# Designing a nanobody against UPF0102 protein CLV25_10525

The surface that this nanobody covers on its target, the Rikenellaceae UPF0102 protein CLV25_10525, consists of a helix and a neighbouring strand. The helix presents leucines and a tyrosine among polar residues, while the strand offers backbone groups for hydrogen bonding.

Target sequence: MNELGAKGEELAILYLRTNGFKVLFTNWRYGHKEVDIIAEKNNVLHFVEVKARSQFYLDEPKLAVVRKKQNNIIIAADAFMQQRNDGREASFDIVSIVFYKNHHELEFIENAFEPNF

Starting nanobody: QVQLVESGGGSVQAGGSLRLSCAASGVTSGLSVMGWFRQAPGKQREFVAAIQIASGPPYYADSVKGRFTITRDNAKNTMYLQMDSLKPEDTAVYYCNAWVRISSNTYIIYWGQGTQVTVSS

In silico complex, binder last:
Amino acid sequence: MNELGAKGEELAILYLRTNGFKVLFTNWRYGHKEVDIIAEKNNVLHFVEVKARSQFYLDEPKLAVVRKKQNNIIIAADAFMQQRNDGREASFDIVSIVFYKNHHELEFIENAFEPNF
Amino acid sequence: QVQLVESGGGSVQAGGSLRLSCAASGVTSGLSVMGWFRQAPGKQREFVAAIQIASGPPYYADSVKGRFTITRDNAKNTMYLQMDSLKPEDTAVYYCNAWVRISSNTYIIYWGQGTQVTVSS
Repeated sequence: MNELGAKGEELAILYLRTNGFKVLFTNWRYGHKEVDIIAEKNNVLHFVEVKARSQFYLDEPKLAVVRKKQNNIIIAADAFMQQRNDGREASFDIVSIVFYKNHHELEFIENAFEPNF
Repeated sequence: QVQLVESGGGSVQAGGSLRLSCAASGVTSGLSVMGWFRQAPGKQREFVAAIQIASGPPYYADSVKGRFTITRDNAKNTMYLQMDSLKPEDTAVYYCNAWVRISSNTYIIYWGQGTQVTVSS
């Protein structure tokens, strides 16, 4: 994880905690696939991708999550739930963070993509 | 324009105490969270503590839990960090931050200029 990614992850965790989520795992791995944050709220499991970028590199919007990466996150989430025999509803979210010189912008996009292969 | 002004930094011997303050101005609405991060030389900025403006528990990094206490003055948009049992590893620049909600799912996060805390053995 690069420096912007590490900074973004800390802010995303604080966002989730102050918005009623319980953070369960960070950087959870299934083979070569990784989920940045796994959290729960209101009996729903949230698999959260953190997208952090500087104001000088804005060519990676939230809609640009590569389909392959989305599928990898979905596969990892399925493995997580199967390993625990967990039947809860799953949500696939994005925390998008843009770093400016004197401030940052954070956006939470709930249900940013769905498990529809 | 939101401005955050930290104060209360300084030098203290290990085992001592300091109290940091952060005053927020220029916030008309939407202030939701205030917090403290710190950065030691050569390290990444790390989370220390945060408090919700509405209701909710404060949050602490494991490394400071039990030693640091974050509080807020309801009348002044001012947040405090009481730092007790200070250790040399607490030496860092301490930055206040504030989270302003601009829509249901979007925040602007502002930072202060930082205040130096130095803990000597």

All structures and outcomes here are computed rather than measured, so real binding may differ. Numbering is sequential along each chain and follows no antibody scheme.

At the start, the binder's third loop, CDR3, pairs with the target strand: binder N105, Y107 and I109 make backbone hydrogen bonds with target F108, L106 and H104, respectively. Binder V33, F47, A50, Q52, Y59 and W99 cover the helix. Each trial modifies the best design so far and is compared with it. Replacements carry forward only where stated.

## Trial 1: T to K at position 106

Problem. What does a long, positive side chain do here in CDR3?

Solution. The modelled interface improves, and the replacement is kept. Threonine only grazes target L106 and E107, whereas lysine rests against E107. Its reach and charge plausibly suit that acidic neighbour.

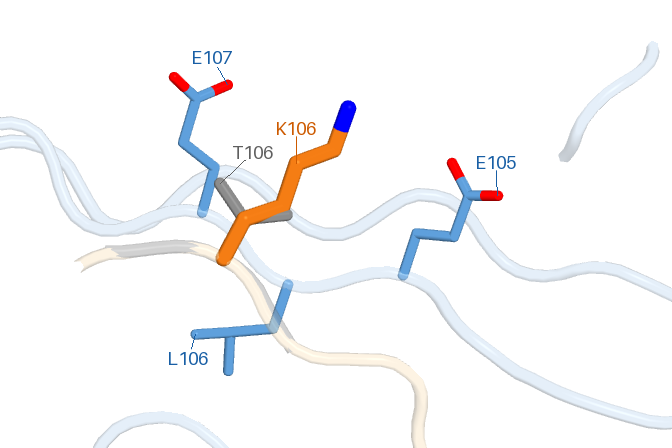
T to K at position 106 near target E105, L106 and E107, with the old side chain gray, the new orange and the target blue. Only one of the repeated predictions is pictured each time, with dashes for its possible hydrogen bonds; the text goes by what most predictions agree on, which may be fewer bonds.

## Trial 2: N to Y at position 97, Y to T at 107, I to W at 109

Problem. Does redistributing CDR3's aromatic rings help?

Solution. The variant is a far poorer predicted binder. Beforehand, binder N97 brushes target L11, binder Y107 covers target Y15 and L106, and binder I109 sits against target L11 and L106. Afterwards the nanobody cannot be placed reliably, so the contacts cannot single out a cause.

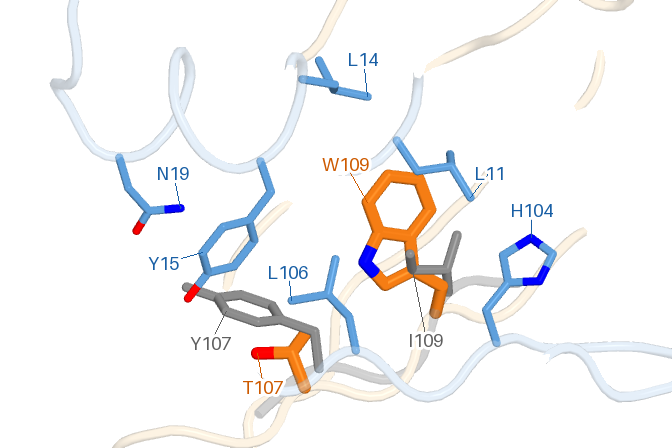
I to W at position 109 and Y to T at 107, near target L11, Y15 and L106.

## Trial 3: Q to T at position 52, Y to W at 59, N to R at 105, I to N at 109

Problem. How do these CDR2 and CDR3 replacements fare together?

Solution. They come out far behind in the prediction, with no dependable binding geometry. All four original residues touch the target: the CDR2 pair at T18 and R17, the CDR3 pair at F108, H104, L11 and L106. Polar asparagine beside those leucines is one possible cause.

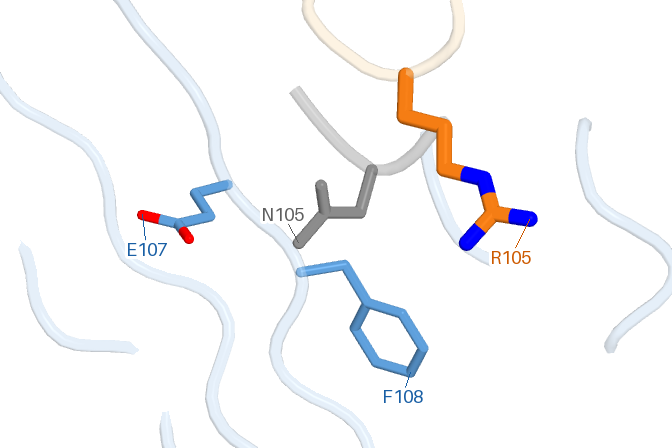
N to R at position 105, overlaid on the earlier pose near target E107 and F108.

## Trial 4: W to D at position 99, K to I at 106, I to V at 108

Problem. What follows when CDR3 takes an acid and two branched side chains?

Solution. The combination is predicted to be very damaging, and its placement is uncertain. Binder W99 normally spans target L11, L14, Y15 and L106, a hydrophobic patch where aspartate's charge is probably costly. The other replacements, facing target E107 and H103, may contribute.

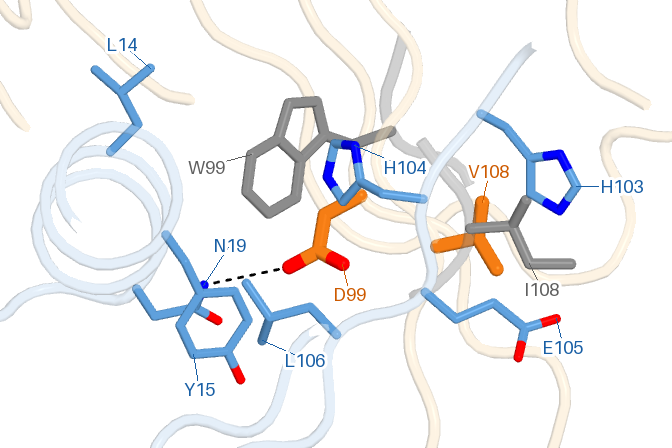
W to D at position 99 and I to V at 108, near target L14, Y15 and H103.

## Trial 5: I to S at position 109

Problem. How does a small, polar residue suit this CDR3 site?

Solution. The modelled interface deteriorates sharply, leaving no convincing arrangement. Isoleucine fits against target L11 and L106 while its backbone bonds to target H104. Serine probably lacks the hydrophobic bulk to bridge helix and strand.

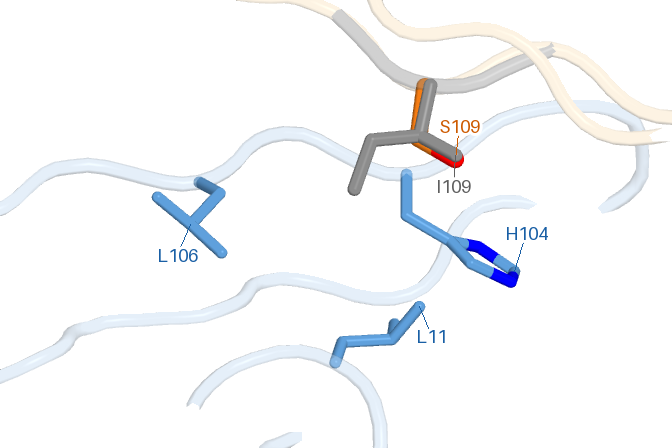
I to S at position 109, overlaid on the earlier pose near target L11, H104 and L106.

## Trial 6: S to P at position 104

Problem. What does stiffening CDR3 with proline do?

Solution. It is predicted to be tolerated, but is not kept. Neither residue holds a steady target contact. Neighbouring binder N105 loses a hydrogen bond to the backbone of target F108, apparently at little cost.

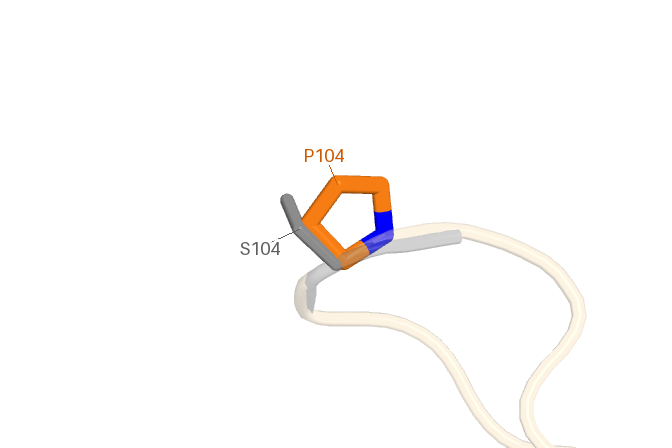
S to P at position 104, with no target residue close enough to draw.

## Trial 7: W to L at position 99, I to R at 102, I to T at 108

Problem. Is this CDR3 trio an improvement?

Solution. It gives a much poorer predicted binder. Leucine retains only target Y15 from tryptophan's broad patch, and binder A50 loses target L14. Binder T108 gains a hydrogen bond to target E105, while binder R102 makes no lasting contact. The lost hydrophobic coverage seems to outweigh new contacts here and elsewhere.

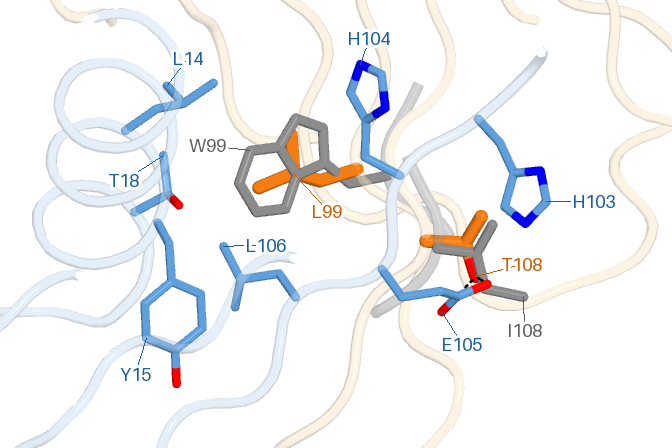
W to L at position 99 and I to T at 108, near target L14, Y15 and E105.

## Trial 8: V to T at position 33, Y to G at 107, I to F at 109

Problem. How does the design respond to these CDR1 and CDR3 changes?

Solution. It falls far behind in the prediction and has no well-defined placement. The original side chains meet target T18, Y15, L11 and L106. Glycine may loosen the paired strand and phenylalanine may crowd the leucines, but neither effect is isolated.

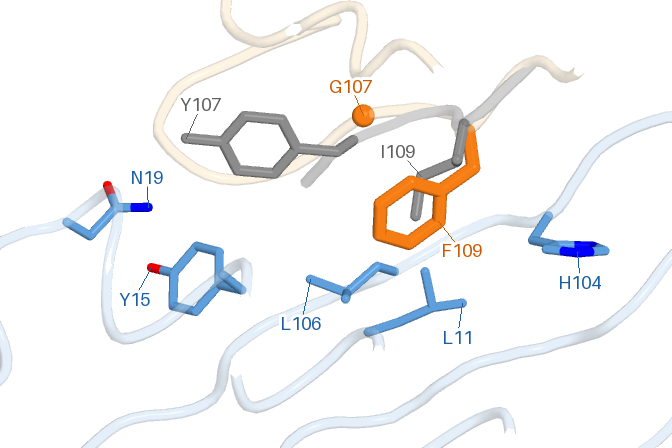
I to F at position 109 and Y to G at 107, overlaid on the earlier pose near target L11, Y15 and L106.

## Trial 9: Y to W at position 59, Y to K at 107, I to L at 108, Y to K at 110

Problem. What comes of a larger CDR2 ring and a more positive CDR3?

Solution. The modelled interface deteriorates greatly. Binder W59 and L108 still meet target R17 and H103, respectively. Binder K107 keeps target Y15 and its backbone bond but loses packing against target L106, and binder K110 only skims target N102 and H103. Thinner packing along the strand may be responsible.

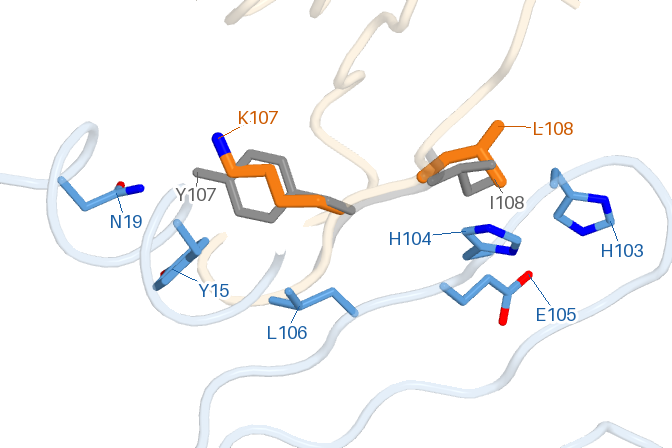
Y to K at position 107 and I to L at 108, near target Y15, H103 and L106.

## Trial 10: I to W at position 109

Problem. Does this CDR3 site favor a larger hydrophobic residue?

Solution. Tryptophan is predicted to be severely damaging. Isoleucine's contacts with target L11, L106 and H104 give way to an unresolved complex. Since serine also fares badly, the site appears to select for size and shape as well as hydrophobicity.

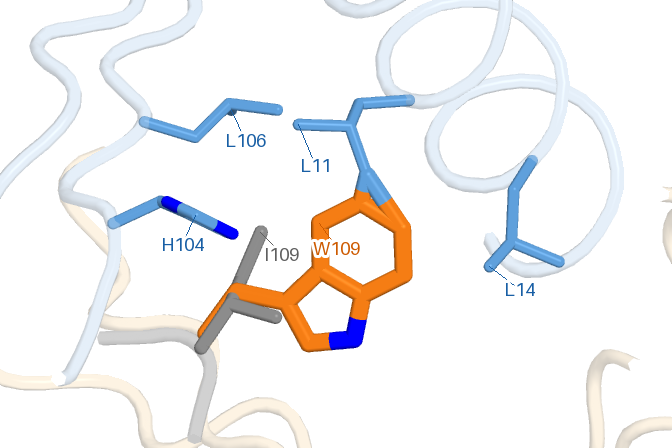
I to W at position 109, near target L11, L14, H104 and L106.

## Trial 11: R to Y at position 101, I to R at 102, Y to V at 107

Problem. What happens when tyrosine and arginine occupy new places in CDR3?

Solution. The variant comes out ahead in the prediction, and all three replacements are kept. Unlike the arginine it replaces, binder Y101 lies against target Y15 and hydrogen bonds to target N19, a natural pairing for a ring bearing a hydroxyl. Binder V107 preserves contact with target Y15 and the backbone bond to target L106, while position 102 stays disengaged. The new tyrosine is a plausible but unproven source of the gain.

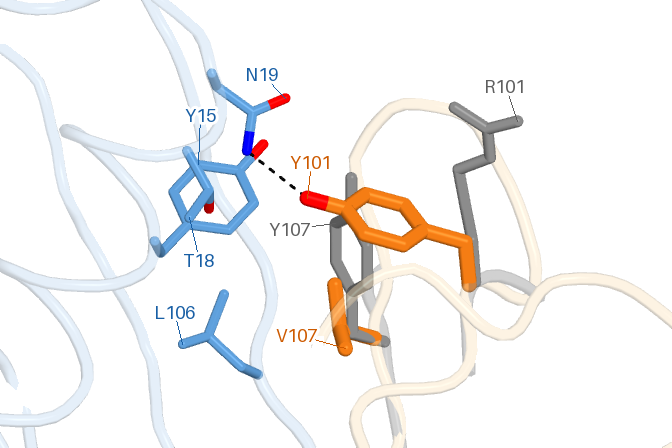
Y to V at position 107 and R to Y at 101, near target Y15, N19 and L106.

## Trial 12: Y to M at position 110

Problem. Does the ring at the end of CDR3 matter?

Solution. The prediction is about level, and tyrosine stays. Both side chains lean on target H103, suggesting that this contact does not require an aromatic ring.

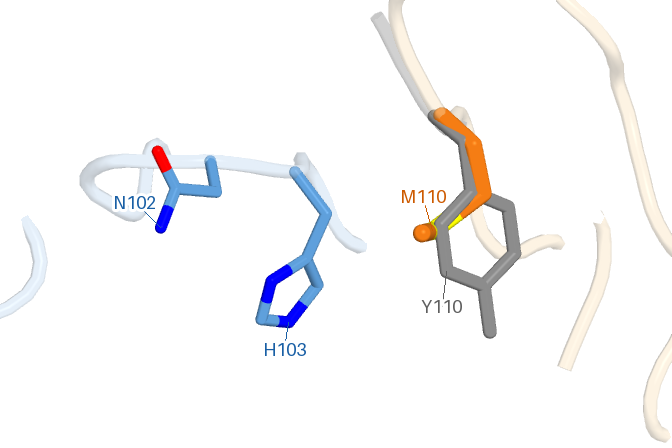
Y to M at position 110, near target N102 and H103.

## Trial 13: S to R at position 32, W to F at 99, N to T at 105, I to T at 108

Problem. How does a CDR1 arginine combine with a smaller ring and two threonines in CDR3?

Solution. The result is a better predicted binder and becomes the best design so far. Binder F99 gives up target L106 but still covers L11, L14 and Y15, and binder F37 now reaches target L14. Binder T108 adds a hydrogen bond to target E105, which isoleucine's side chain cannot offer. Binder T105 loses a hydrogen bond to target F108 but stays paired with its backbone, and position 32 remains without steady contact. No replacement can be credited alone.

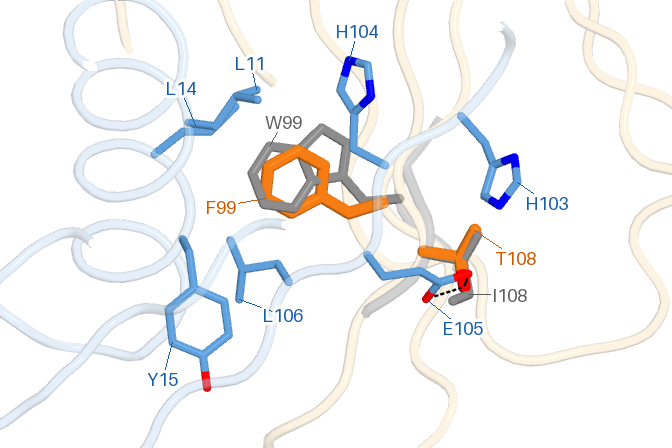
W to F at position 99 and I to T at 108, near target L11, L14, Y15 and E105.

## Trial 14: V to S at position 33

Problem. How does serine compare with valine here in CDR1?

Solution. It comes out behind in the prediction. Valine touches target T18, and serine loses that contact, suggesting that nonpolar packing against the threonine is useful.

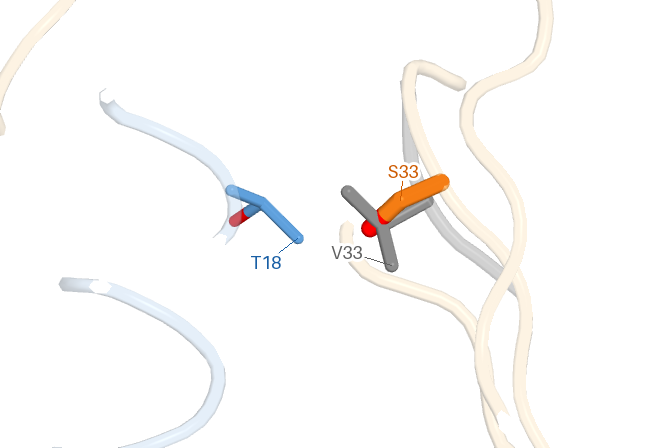
V to S at position 33, near target T18.

## Trial 15: Q to H at position 52

Problem. What does histidine do at this CDR2 site?

Solution. It is predicted to be tolerated, though it is not adopted. Glutamine rests on target T18, which histidine only brushes, so this particular contact appears to matter little.

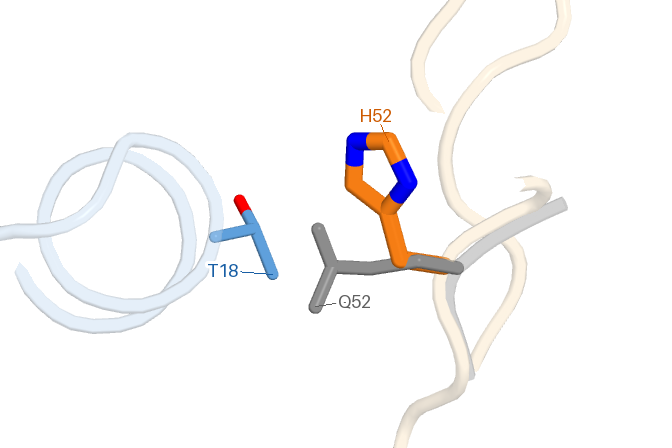
Q to H at position 52, near target T18.

## Trial 16: Y to F at position 59, N to H at 97, Y to N at 101, T to V at 108

Problem. What is the net effect of changing these polar groups in CDR2 and CDR3?

Solution. The modelled interface deteriorates. Binder F59 loses the hydrogen bond to target R17's backbone, binder V108 loses the one to target E105, and binder N101 lets go of target Y15 and N19. Gains such as binder H97 meeting target L14 apparently fail to compensate.

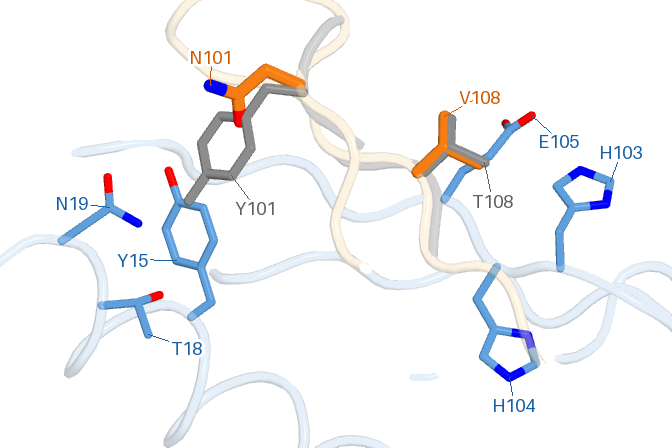
T to V at position 108 and Y to N at 101, near target Y15, N19 and E105.

## Trial 17: A to E at position 54, F to W at 99, T to G at 105, V to Y at 107

Problem. How do two original CDR3 rings fare alongside a glycine and a CDR2 glutamate?

Solution. This is a far poorer predicted binder. Binder W99 regains target L106, but binder Y107 and G105 lose packing against target L106 and F108, respectively. Position 54 stays off the interface. The unchanged binder Y101 loses target Y15 and N19, so the larger rings may be displacing it.

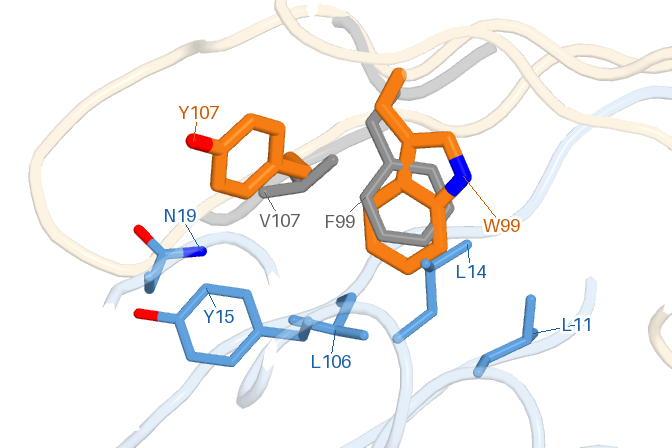
F to W at position 99 and V to Y at 107, near target Y15, N19 and L106.

## Trial 18: V to Y at position 33, F to I at 99, Y to H at 101, T to V at 105

Problem. Does a CDR1 ring work with this reshaped CDR3?

Solution. The set is predicted to be highly damaging. It alters residues touching target L11, L14, Y15, T18, N19 and F108, and no trustworthy complex emerges. Losing the ring at position 99 echoes trials 4 and 7, though the cause remains uncertain.

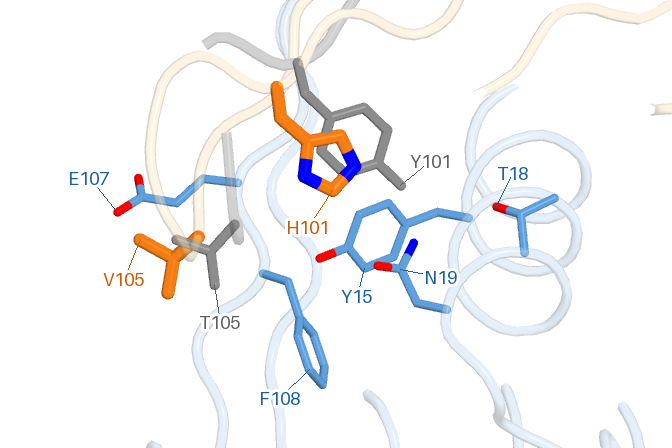
T to V at position 105 and Y to H at 101, near target Y15, N19 and F108.

## Trial 19: P to D at position 57, P to T at 58, S to P at 104, T to G at 105

Problem. What does altering backbone flexibility in CDR2 and CDR3 do?

Solution. The prediction barely moves, and nothing is kept. Positions 57 and 58 have no steady contact either way. Hydrogen bonds to target Y15 and R17 disappear, as does packing against target F108. Binder G105 still pairs with that residue's backbone, which may be what matters most here.

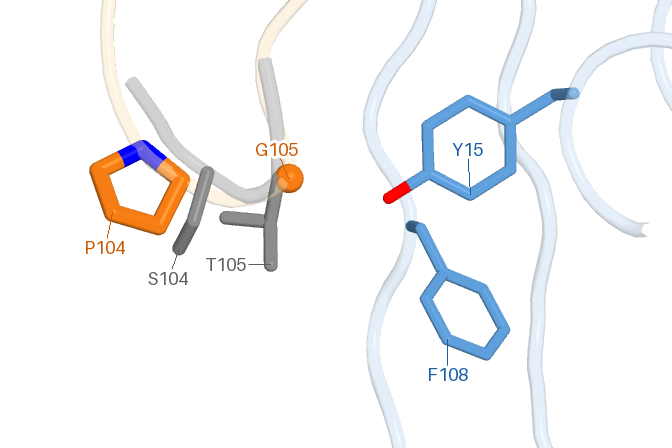
T to G at position 105 and S to P at 104, near target Y15 and F108.

## The resulting design

The overall best comes from trial 13 and is a far better predicted binder than the start. It combines the replacements of trials 1, 11 and 13, giving binder R32, F99, Y101, R102, T105, K106, V107 and T108.

Final nanobody: QVQLVESGGGSVQAGGSLRLSCAASGVTSGLRVMGWFRQAPGKQREFVAAIQIASGPPYYADSVKGRFTITRDNAKNTMYLQMDSLKPEDTAVYYCNAFVYRSSTKVTIYWGQGTQVTVSS

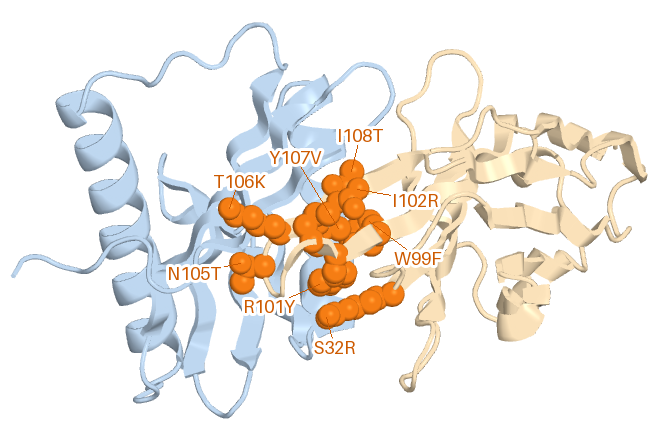
The final complex, with the target pale blue, the binder pale orange and side chains that differ from the start as orange spheres.

## What this target wants from a binder

The predictions favor a CDR3 that pairs with the target strand through the backbone of binder positions 105, 107 and 109 while covering the helix with hydrophobic side chains. Single replacements give the clearest evidence: isoleucine at 109 against target L11 and L106, valine at 33 against target T18, and lysine at 106 beside target E107.

Combined replacements suggest an aromatic residue at 99 over target L11, L14 and Y15, tyrosine at 101 reaching target N19, and threonine at 108 bonding to target E105. With that tyrosine present, the more compact phenylalanine at 99 and valine at 107 appear preferable.

Binder positions 52, 57, 58, 104, 105 and 110 accept some variation. The predictions disfavor serine or tryptophan at 109 and serine at 33. Less certainly, they also disfavor removing the ring at 99, lysines at 107 and 110, and crowding large rings around target Y15.